# A minibinder for the CysO-cysteine peptidase from Chloroflexota

Target sequence: MGHLDPETEPLDLTVEGARRILAHVQAEWPLEACGLLGGIGRRVLAVYPTRNELASPVRYRVHPEDLIRVIQELERQGWELVGIYHSHPHGPPAPSATDVAEAYYPEAVYVIAAPVHGEWRLRAFRIASGAVREVPIRLVE

Starting binder: MEKEKRYILEIGDKAFELTEEQVKMLMAINGFPPPFKTGNIEKFIEEFKEKFPDIKIKPIKEEK

Co-folded model of the target and the binder:
């Protein structure tokens, strides 16, 4: 096992988990949706849709009540915060300058949901100290 | 170790007790840089409140 490159290691997301994220972001159209991904390491075991406190098509803020409830639930389960997702209803399918500037939780994978050619797609990124690196999403079953 | 200082987050008429680490996560996930060390978190909470005035976080004074 000598080496892992955590910056390029895939995010494992179940097909059901991906569908929950996409259903949530479509239901919030045209507002940005956001939510949390819990699990262990890079394996997502639960998707926690949250309210966007800003109710905005161009910005998101995870509602503080939802955030606290999820964090405390993760601790009860012995899980960690694996990722944070939000949508870009009008694109682009990549982190904005604001997303990069405000990414202060580098241990999480940031997942962006955005339409590409009329279909919603998910892309995952590590964001730390202004640097953005795409992480593959591995759909698992 | 050391005892972790605790805080109350108030949202409307609801209140939640948070650890210092949970306060840092709340700040970080909502796009505010949490302090690297614990010594000045109250200062950063005040700066956080100015940017996010709808969130109220107060320390809990523990009786010891």
């Amino acid at each position: 096992m000598g080496h892992l490159d955590p910056e390029t290691e895939p995010l494992d997301l179940t097909v059901e988990g991906a569908r929950r994220i996409l259903a949530h972001v479509q239901a919030e159209w045209p507002l940005e949706a956001c939510g949390l991904l819990g699990g262990i390491g890079r394996r997502v075991l639960a998707v926690y849709p949250t309210r966007n406190e800003l109710a905005s098509p161009v910005r998101y803020r995870v509602h503080p009540e939802d955030l606290i409830r999820v964090i405390q639930e993760l601790e009860r389960q012995g899980w960690e915060l694996v990722g944070i997702y939000h949508s870009h209803p009008h694109g682009p399918p990549a982190p904005s300058a604001t997303d990069v500037a405000e990414a202060y939780y580098p241990e999480a994978v940031y997942v962006i949901a955005a339409p590409v050619h009329g279909e919603w797609r998910l892309r995952a990124f590590r964001i730390a100290s202004g640097a953005v690196r795409e992480v593959p999403i591995r759909l698992v079953e | 170790m050391e005892k972790e200082k605790r805080y109350i987050l108030e949202i409307g008429d609801k209140a939640f007790e948070l650890t210092e680490e949970q306060v840092k996560m709340l700040m970080a996930i909502n796009g505010f840089p949490p302090p690297f060390k614990t010594g000045n978190i109250e200062k950063f909470i005040e700066e956080f409140k100015e940017k996010f005035p709808d969130i109220k976080i107060k320390p809990i004074k523990e009786e010891k």

All structures and changes in binding described here are predicted, not measured.

## The binder's helix

Let's talk about M25L, in the binder's helix: predicted binding stays about the same. Leucine meets the target's I71, L81 and Y105 just as methionine does, so either hydrophobic side chain seems adequate. The starting design remains the template, the best design so far, on which each mutant is built.

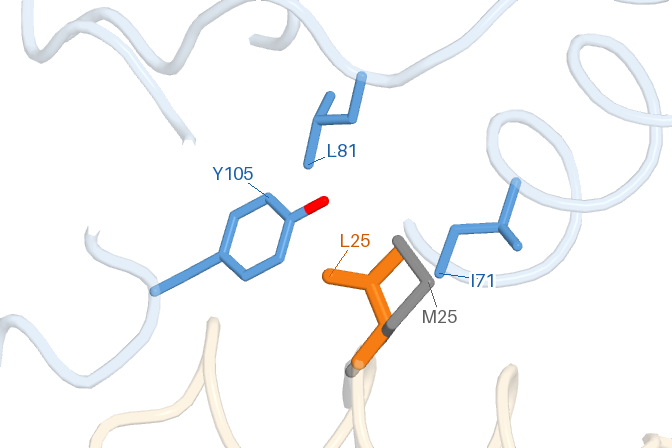
M25L beside target I71, L81 and Y105, with the old side chain gray, the new one orange and target residues blue. The close-ups each come from a single predicted structure, whose polar contacts are dashed; the text follows the consensus of the predictions, so the two can differ.

All told, the mutant combining L18F, Q22Y and L26M is predicted to bind more weakly. On the binder's second strand, F18 adds target Q72 to its contact with I68. In the helix, Y22 retains a hydrogen bond to target E75, while M26 trades P64 for I68 and I71. Binder K14 and F16 lose packing against target E65. The blame cannot be assigned to one mutation, and none is kept.

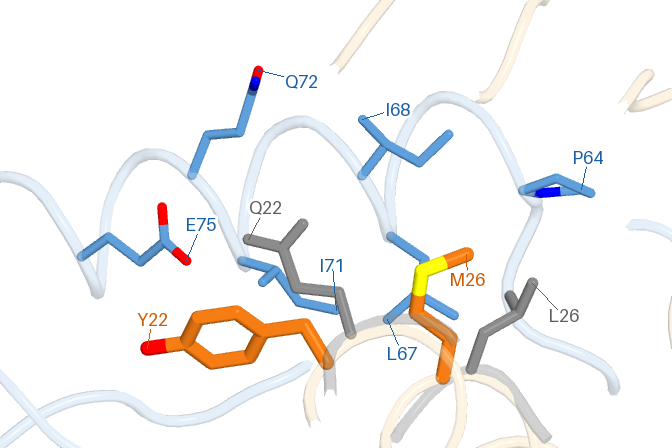
L26M and Q22Y with target P64, L67, I68, I71, Q72 and E75.

Assuming the binder acquires L26F alone, the complex is expected to be more stable. Leucine rests against target P64 and L67; phenylalanine holds both and reaches I68. The broad ring probably covers this hydrophobic stretch of target helix more fully, even though binder L18 loses touch with I68. F26 enters the template.

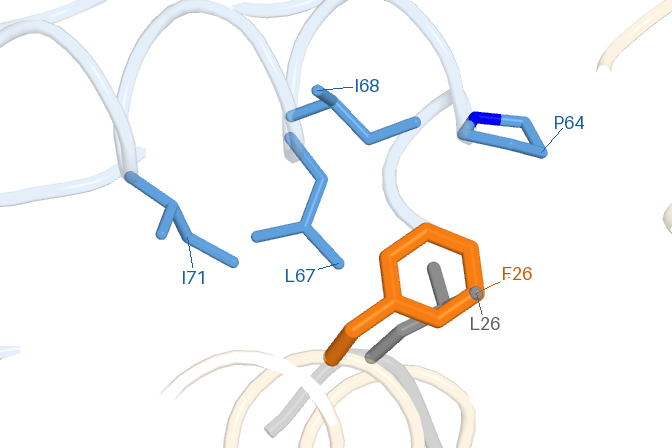
L26F with target P64, L67, I68 and I71.

## The helix end and adjoining loop

Consider G31M, in the loop after the binder's helix: it hardly changes predicted binding. Glycine only grazes target E102 and Y104, whereas methionine lies against Y60 and E102. The added contact brings no evident benefit, so glycine stays.

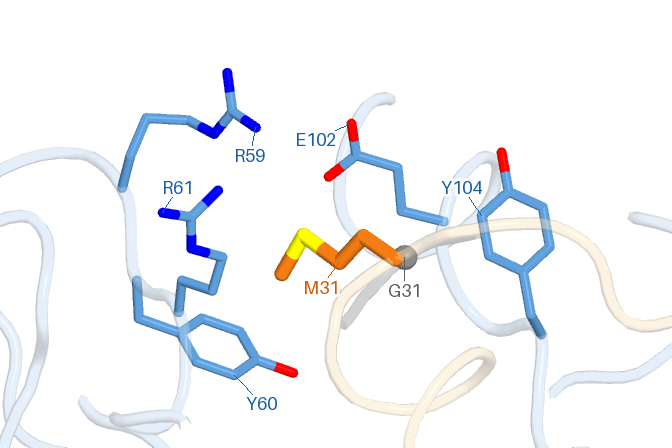
G31M near target R59, Y60, R61, E102 and Y104.

Overall, the F32W mutant binds no differently in the prediction. Both rings at this binder loop position merely brush target Y104, so the larger one apparently finds nothing more to cover.

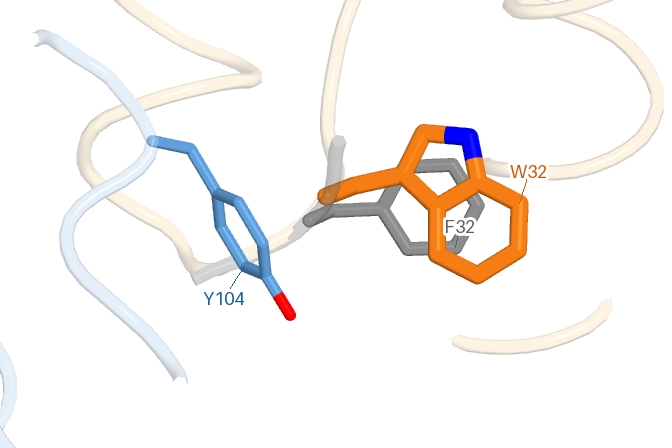
F32W near target Y104.

With N30M, at the end of the binder's helix, the complex should be more stable. In the starting design, asparagine hydrogen-bonds to the backbone of target V62, but in the present template it only skims that area. Methionine settles against target R61, P64 and L67, and binder I29 regains contact with target Y105. A flexible nonpolar chain probably suits this largely hydrophobic spot better than a loosely engaged amide. M30 joins F26 in the template.

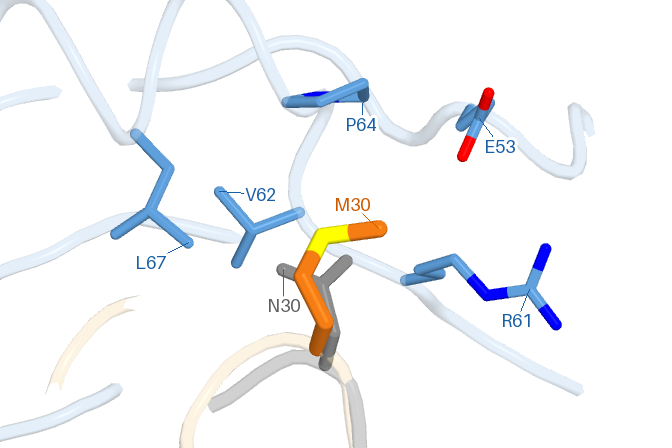
N30M with target E53, R61, V62, P64 and L67.

## The strands and the loop

Take K14E, on the binder's second strand: predicted binding is essentially unchanged. Lysine forms a salt bridge with target E65, while glutamate has no lasting contact. Surviving a charge reversal suggests that the bridge contributes little, perhaps because water competes for it. The template keeps lysine.

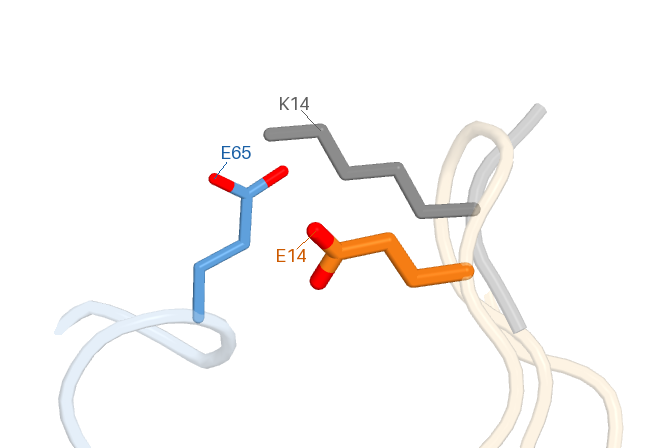
K14E near target E65.

On balance, the K58T mutant is predicted to bind as the template does. Neither side chain, on the binder's third strand, makes steady contact with the target, so there is little to gain or lose.

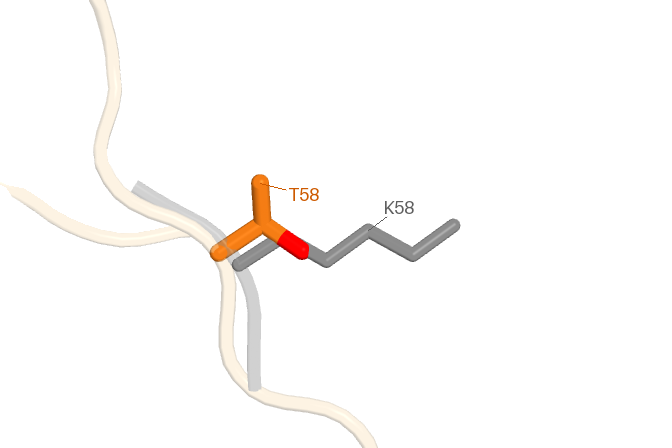
K58T, with no target residue close enough to be drawn.

If the binder takes G31M now, alongside M30, the modelled complex is about as stable as before. Where glycine just brushes target Y104, methionine meets Y60, R61 and E102, while binder I11 and K14 lose some packing elsewhere. Again, extra contact from this loop does not earn a place in the template.

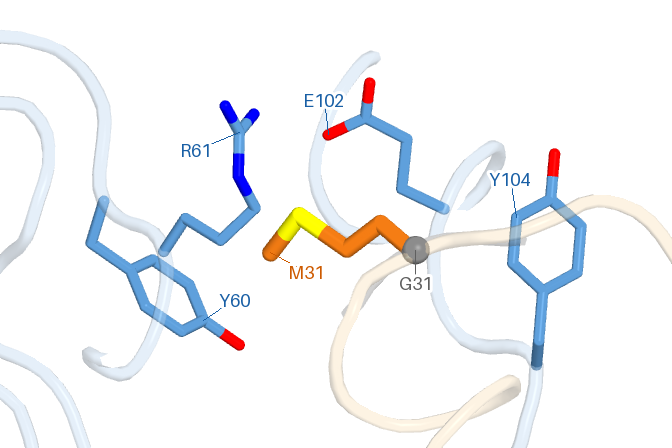
G31M with target Y60, R61, E102 and Y104.

## The face toward target I68, I71 and Y105

Let's turn to M25Q: it leaves computed binding about where it was. Glutamine keeps target I71 and Y105, gives up L81 and hydrogen-bonds to Y105. That bond may compensate for the lost hydrophobic contact. Methionine stays.

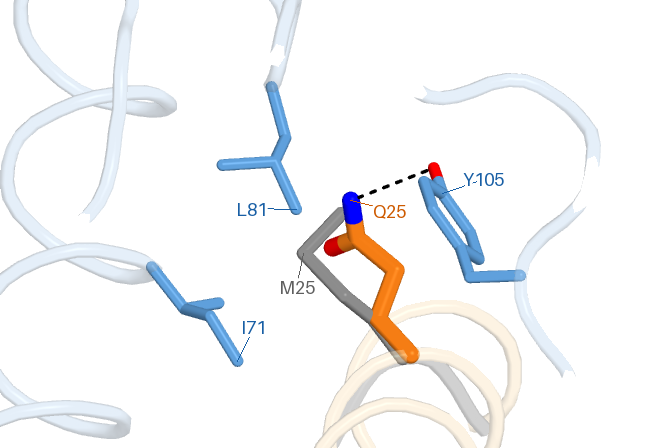
M25Q with target I71, L81 and Y105.

Taken together, L9M, L18G and F26L give a mutant predicted to bind more weakly. M9, on the binder's first strand, still meets target I68, and G18 loses leucine's light touch on I68 and Q72. F26 spans target P64, L67, I68 and I71 in this template, but leucine holds only L67 and I71. Undoing L26F is a plausible cause, though glycine could also loosen the strand. All three are dropped.

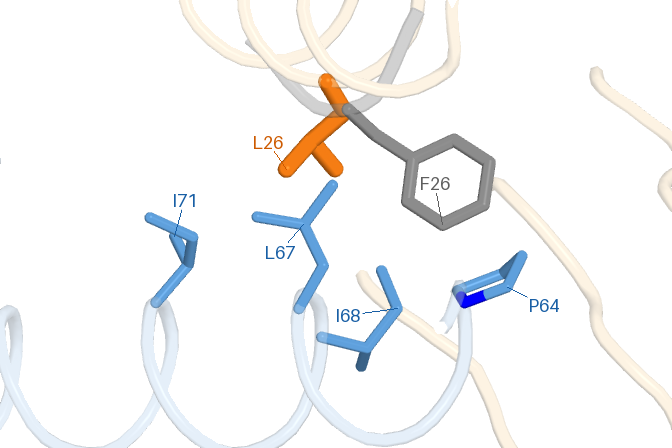
F26L with target P64, L67, I68 and I71.

Given I29V, in the binder's helix, the complex is expected to be about as stable. Isoleucine reaches target V62, L67, L81, I84 and Y105; the shorter valine retains only V62 and L67. Binder F36 picks up Y105, which may offset the loss. The template keeps isoleucine.

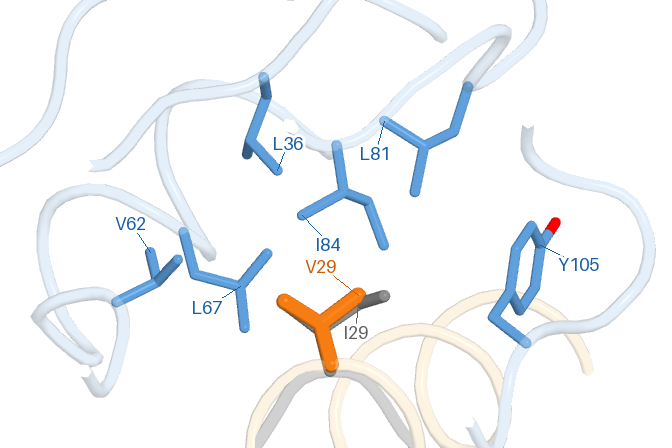
I29V with target L36, V62, L67, L81, I84 and Y105.

Now for L9T: it makes no real difference to predicted binding. Threonine touches target I68 as leucine does, and binder L18 gains contact there too. This strand position evidently tolerates a smaller, partly polar residue, but the template is unchanged.

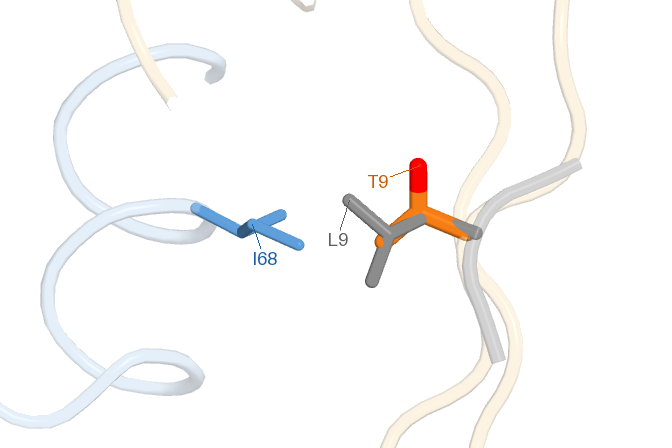
L9T beside target I68.

All told, the M25W mutant binds more weakly in the model. Tryptophan keeps target I71, L81 and Y105, adds L74 and hydrogen-bonds to Y105, so the contacts alone do not explain the loss. Since methionine, leucine and glutamine are all accommodated, the bulky, rigid ring may fit only with strain. It is not kept.

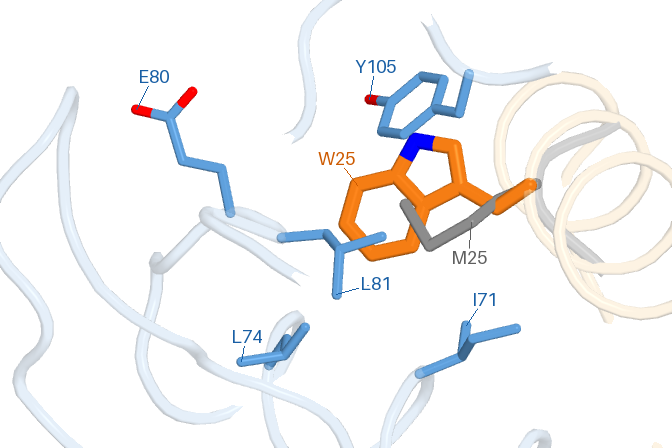
M25W with target I71, L74, E80, L81 and Y105.

Should the binder acquire Q22N, the complex is predicted to be far less stable. Like glutamine, asparagine touches target I71 and hydrogen-bonds to E75. Elsewhere, binder K14 loses its salt bridge to target E65 and binder I29 leaves target Y105, but both also happen with K14E at no apparent cost. Perhaps the shorter side chain reaches its partners only by shifting the binder; the contacts do not account for so large a drop. Glutamine stays.

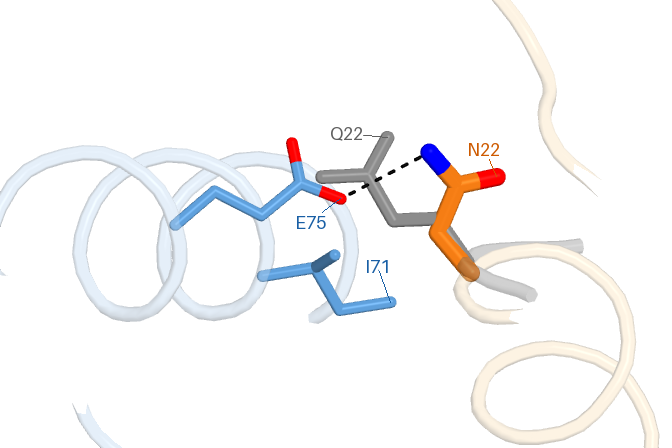
Q22N with target I71 and E75.

Next is Q22M, which has little effect on predicted binding. Methionine gives up the hydrogen bond but lies along target I71, Q72 and E75. Set beside Q22N, this suggests that reach matters more here than the bond itself. The template again keeps glutamine.

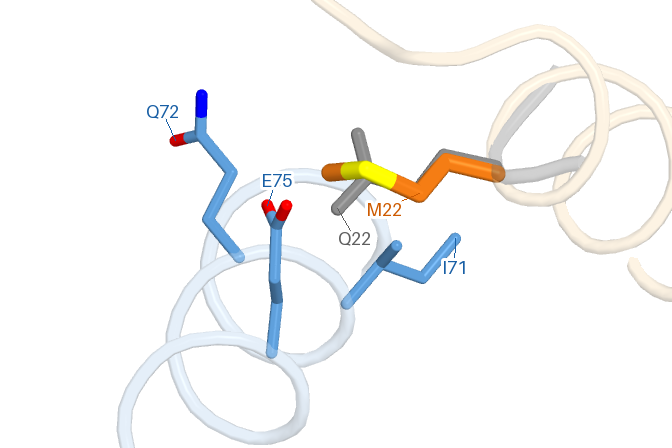
Q22M with target I71, Q72 and E75.

## Around target Y104 and Y105

Overall, the F32T mutant is expected to bind no differently. Threonine makes the same glancing contact with target Y104 as phenylalanine, so this binder loop position seems not to need a ring. The template stands.

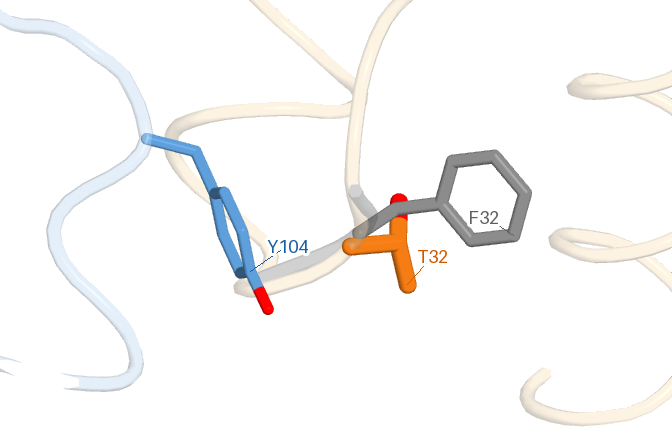
F32T near target Y104.

Assuming the binder acquires L9F, A28E and P33M, the predicted complex is less stable. F9 still meets target I68, and E28, in the helix, meets Y104 and Y105 as alanine does. In the loop, M33 only skims Y104, against which proline sits snugly. Binder K51 also comes near the like-charged target R61. Losing proline's rigidity or putting a carboxylate against aromatic rings could each be costly, but neither is tested alone. None is carried forward.

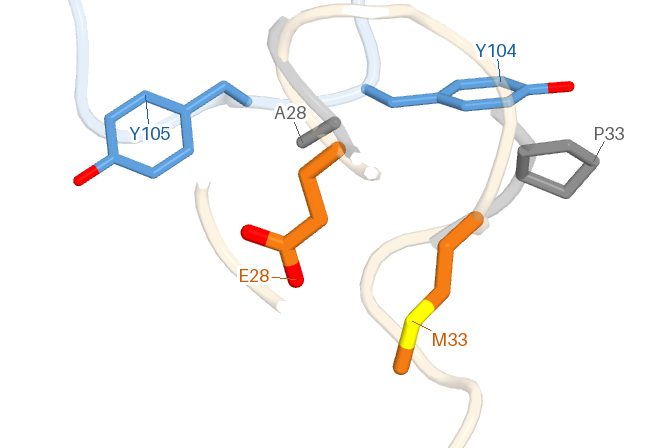
A28E and P33M with target Y104 and Y105.

Let's look at L9V, A28M and F32Q together: they improve predicted binding. V9 keeps target I68, M28 lies against Y104 and Y105, and Q32 remains only lightly in touch with Y104. On the second strand, binder F16 gains target E65 and R69, and the backbone of binder E17 hydrogen-bonds to target Q72. Methionine may cover the tyrosines better than alanine, but no mutant isolates it, so the credit belongs to the set. All three enter the template.

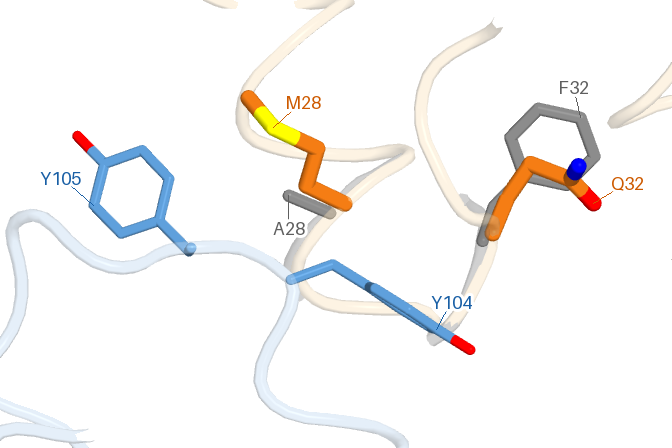
A28M and F32Q with target Y104 and Y105.

## The whole interface

The best design carries L9V, L26F, A28M, N30M and F32Q. It is predicted to bind far better than the starting design, and its interface is modelled with confidence.

Final binder: MEKEKRYIVEIGDKAFELTEEQVKMFMMIMGQPPPFKTGNIEKFIEEFKEKFPDIKIKPIKEEK

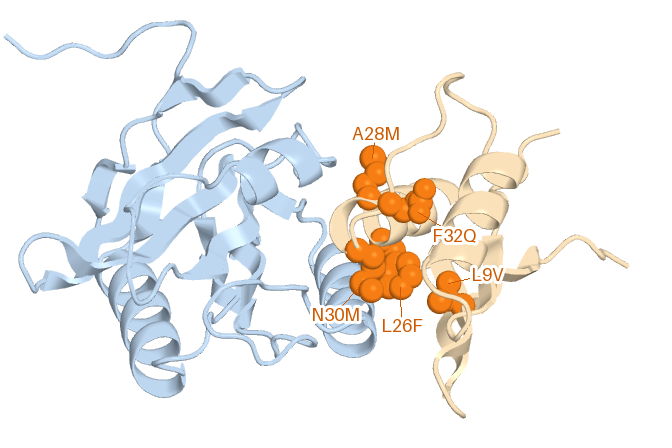
The final complex, with the target pale blue, the binder pale orange and the side chains that differ from the start as orange spheres.

The predictions favor hydrophobic coverage of the target's P64, L67, I68 and I71, extending to L81, I84, Y104 and Y105. The binder's helix supplies most of it. The clearest preferences are phenylalanine at binder position 26 and methionine at 30, both bearing on target P64 and L67. Position 29 accepts isoleucine or valine, and 25 a medium-sized side chain such as methionine, leucine or glutamine. Position 22 appears to need the reach of glutamine or methionine toward target I71 and E75.

Beside the target's tyrosines, the favored design has methionine at binder position 28 and proline at 33, though neither is tested alone. Binder V9, F16 and L18 flank target I68 from the strands. Binder positions 14, 31, 32 and 58 tolerate the single mutations tried, as does 9.

The predictions argue against shortening binder Q22 to asparagine or enlarging M25 to tryptophan. Glycine at 18 and glutamate at 28 deserve caution, although each appears only in a combination. Added contacts alone are a poor guide: this target seems to reward side chains that fit its hydrophobic surface comfortably.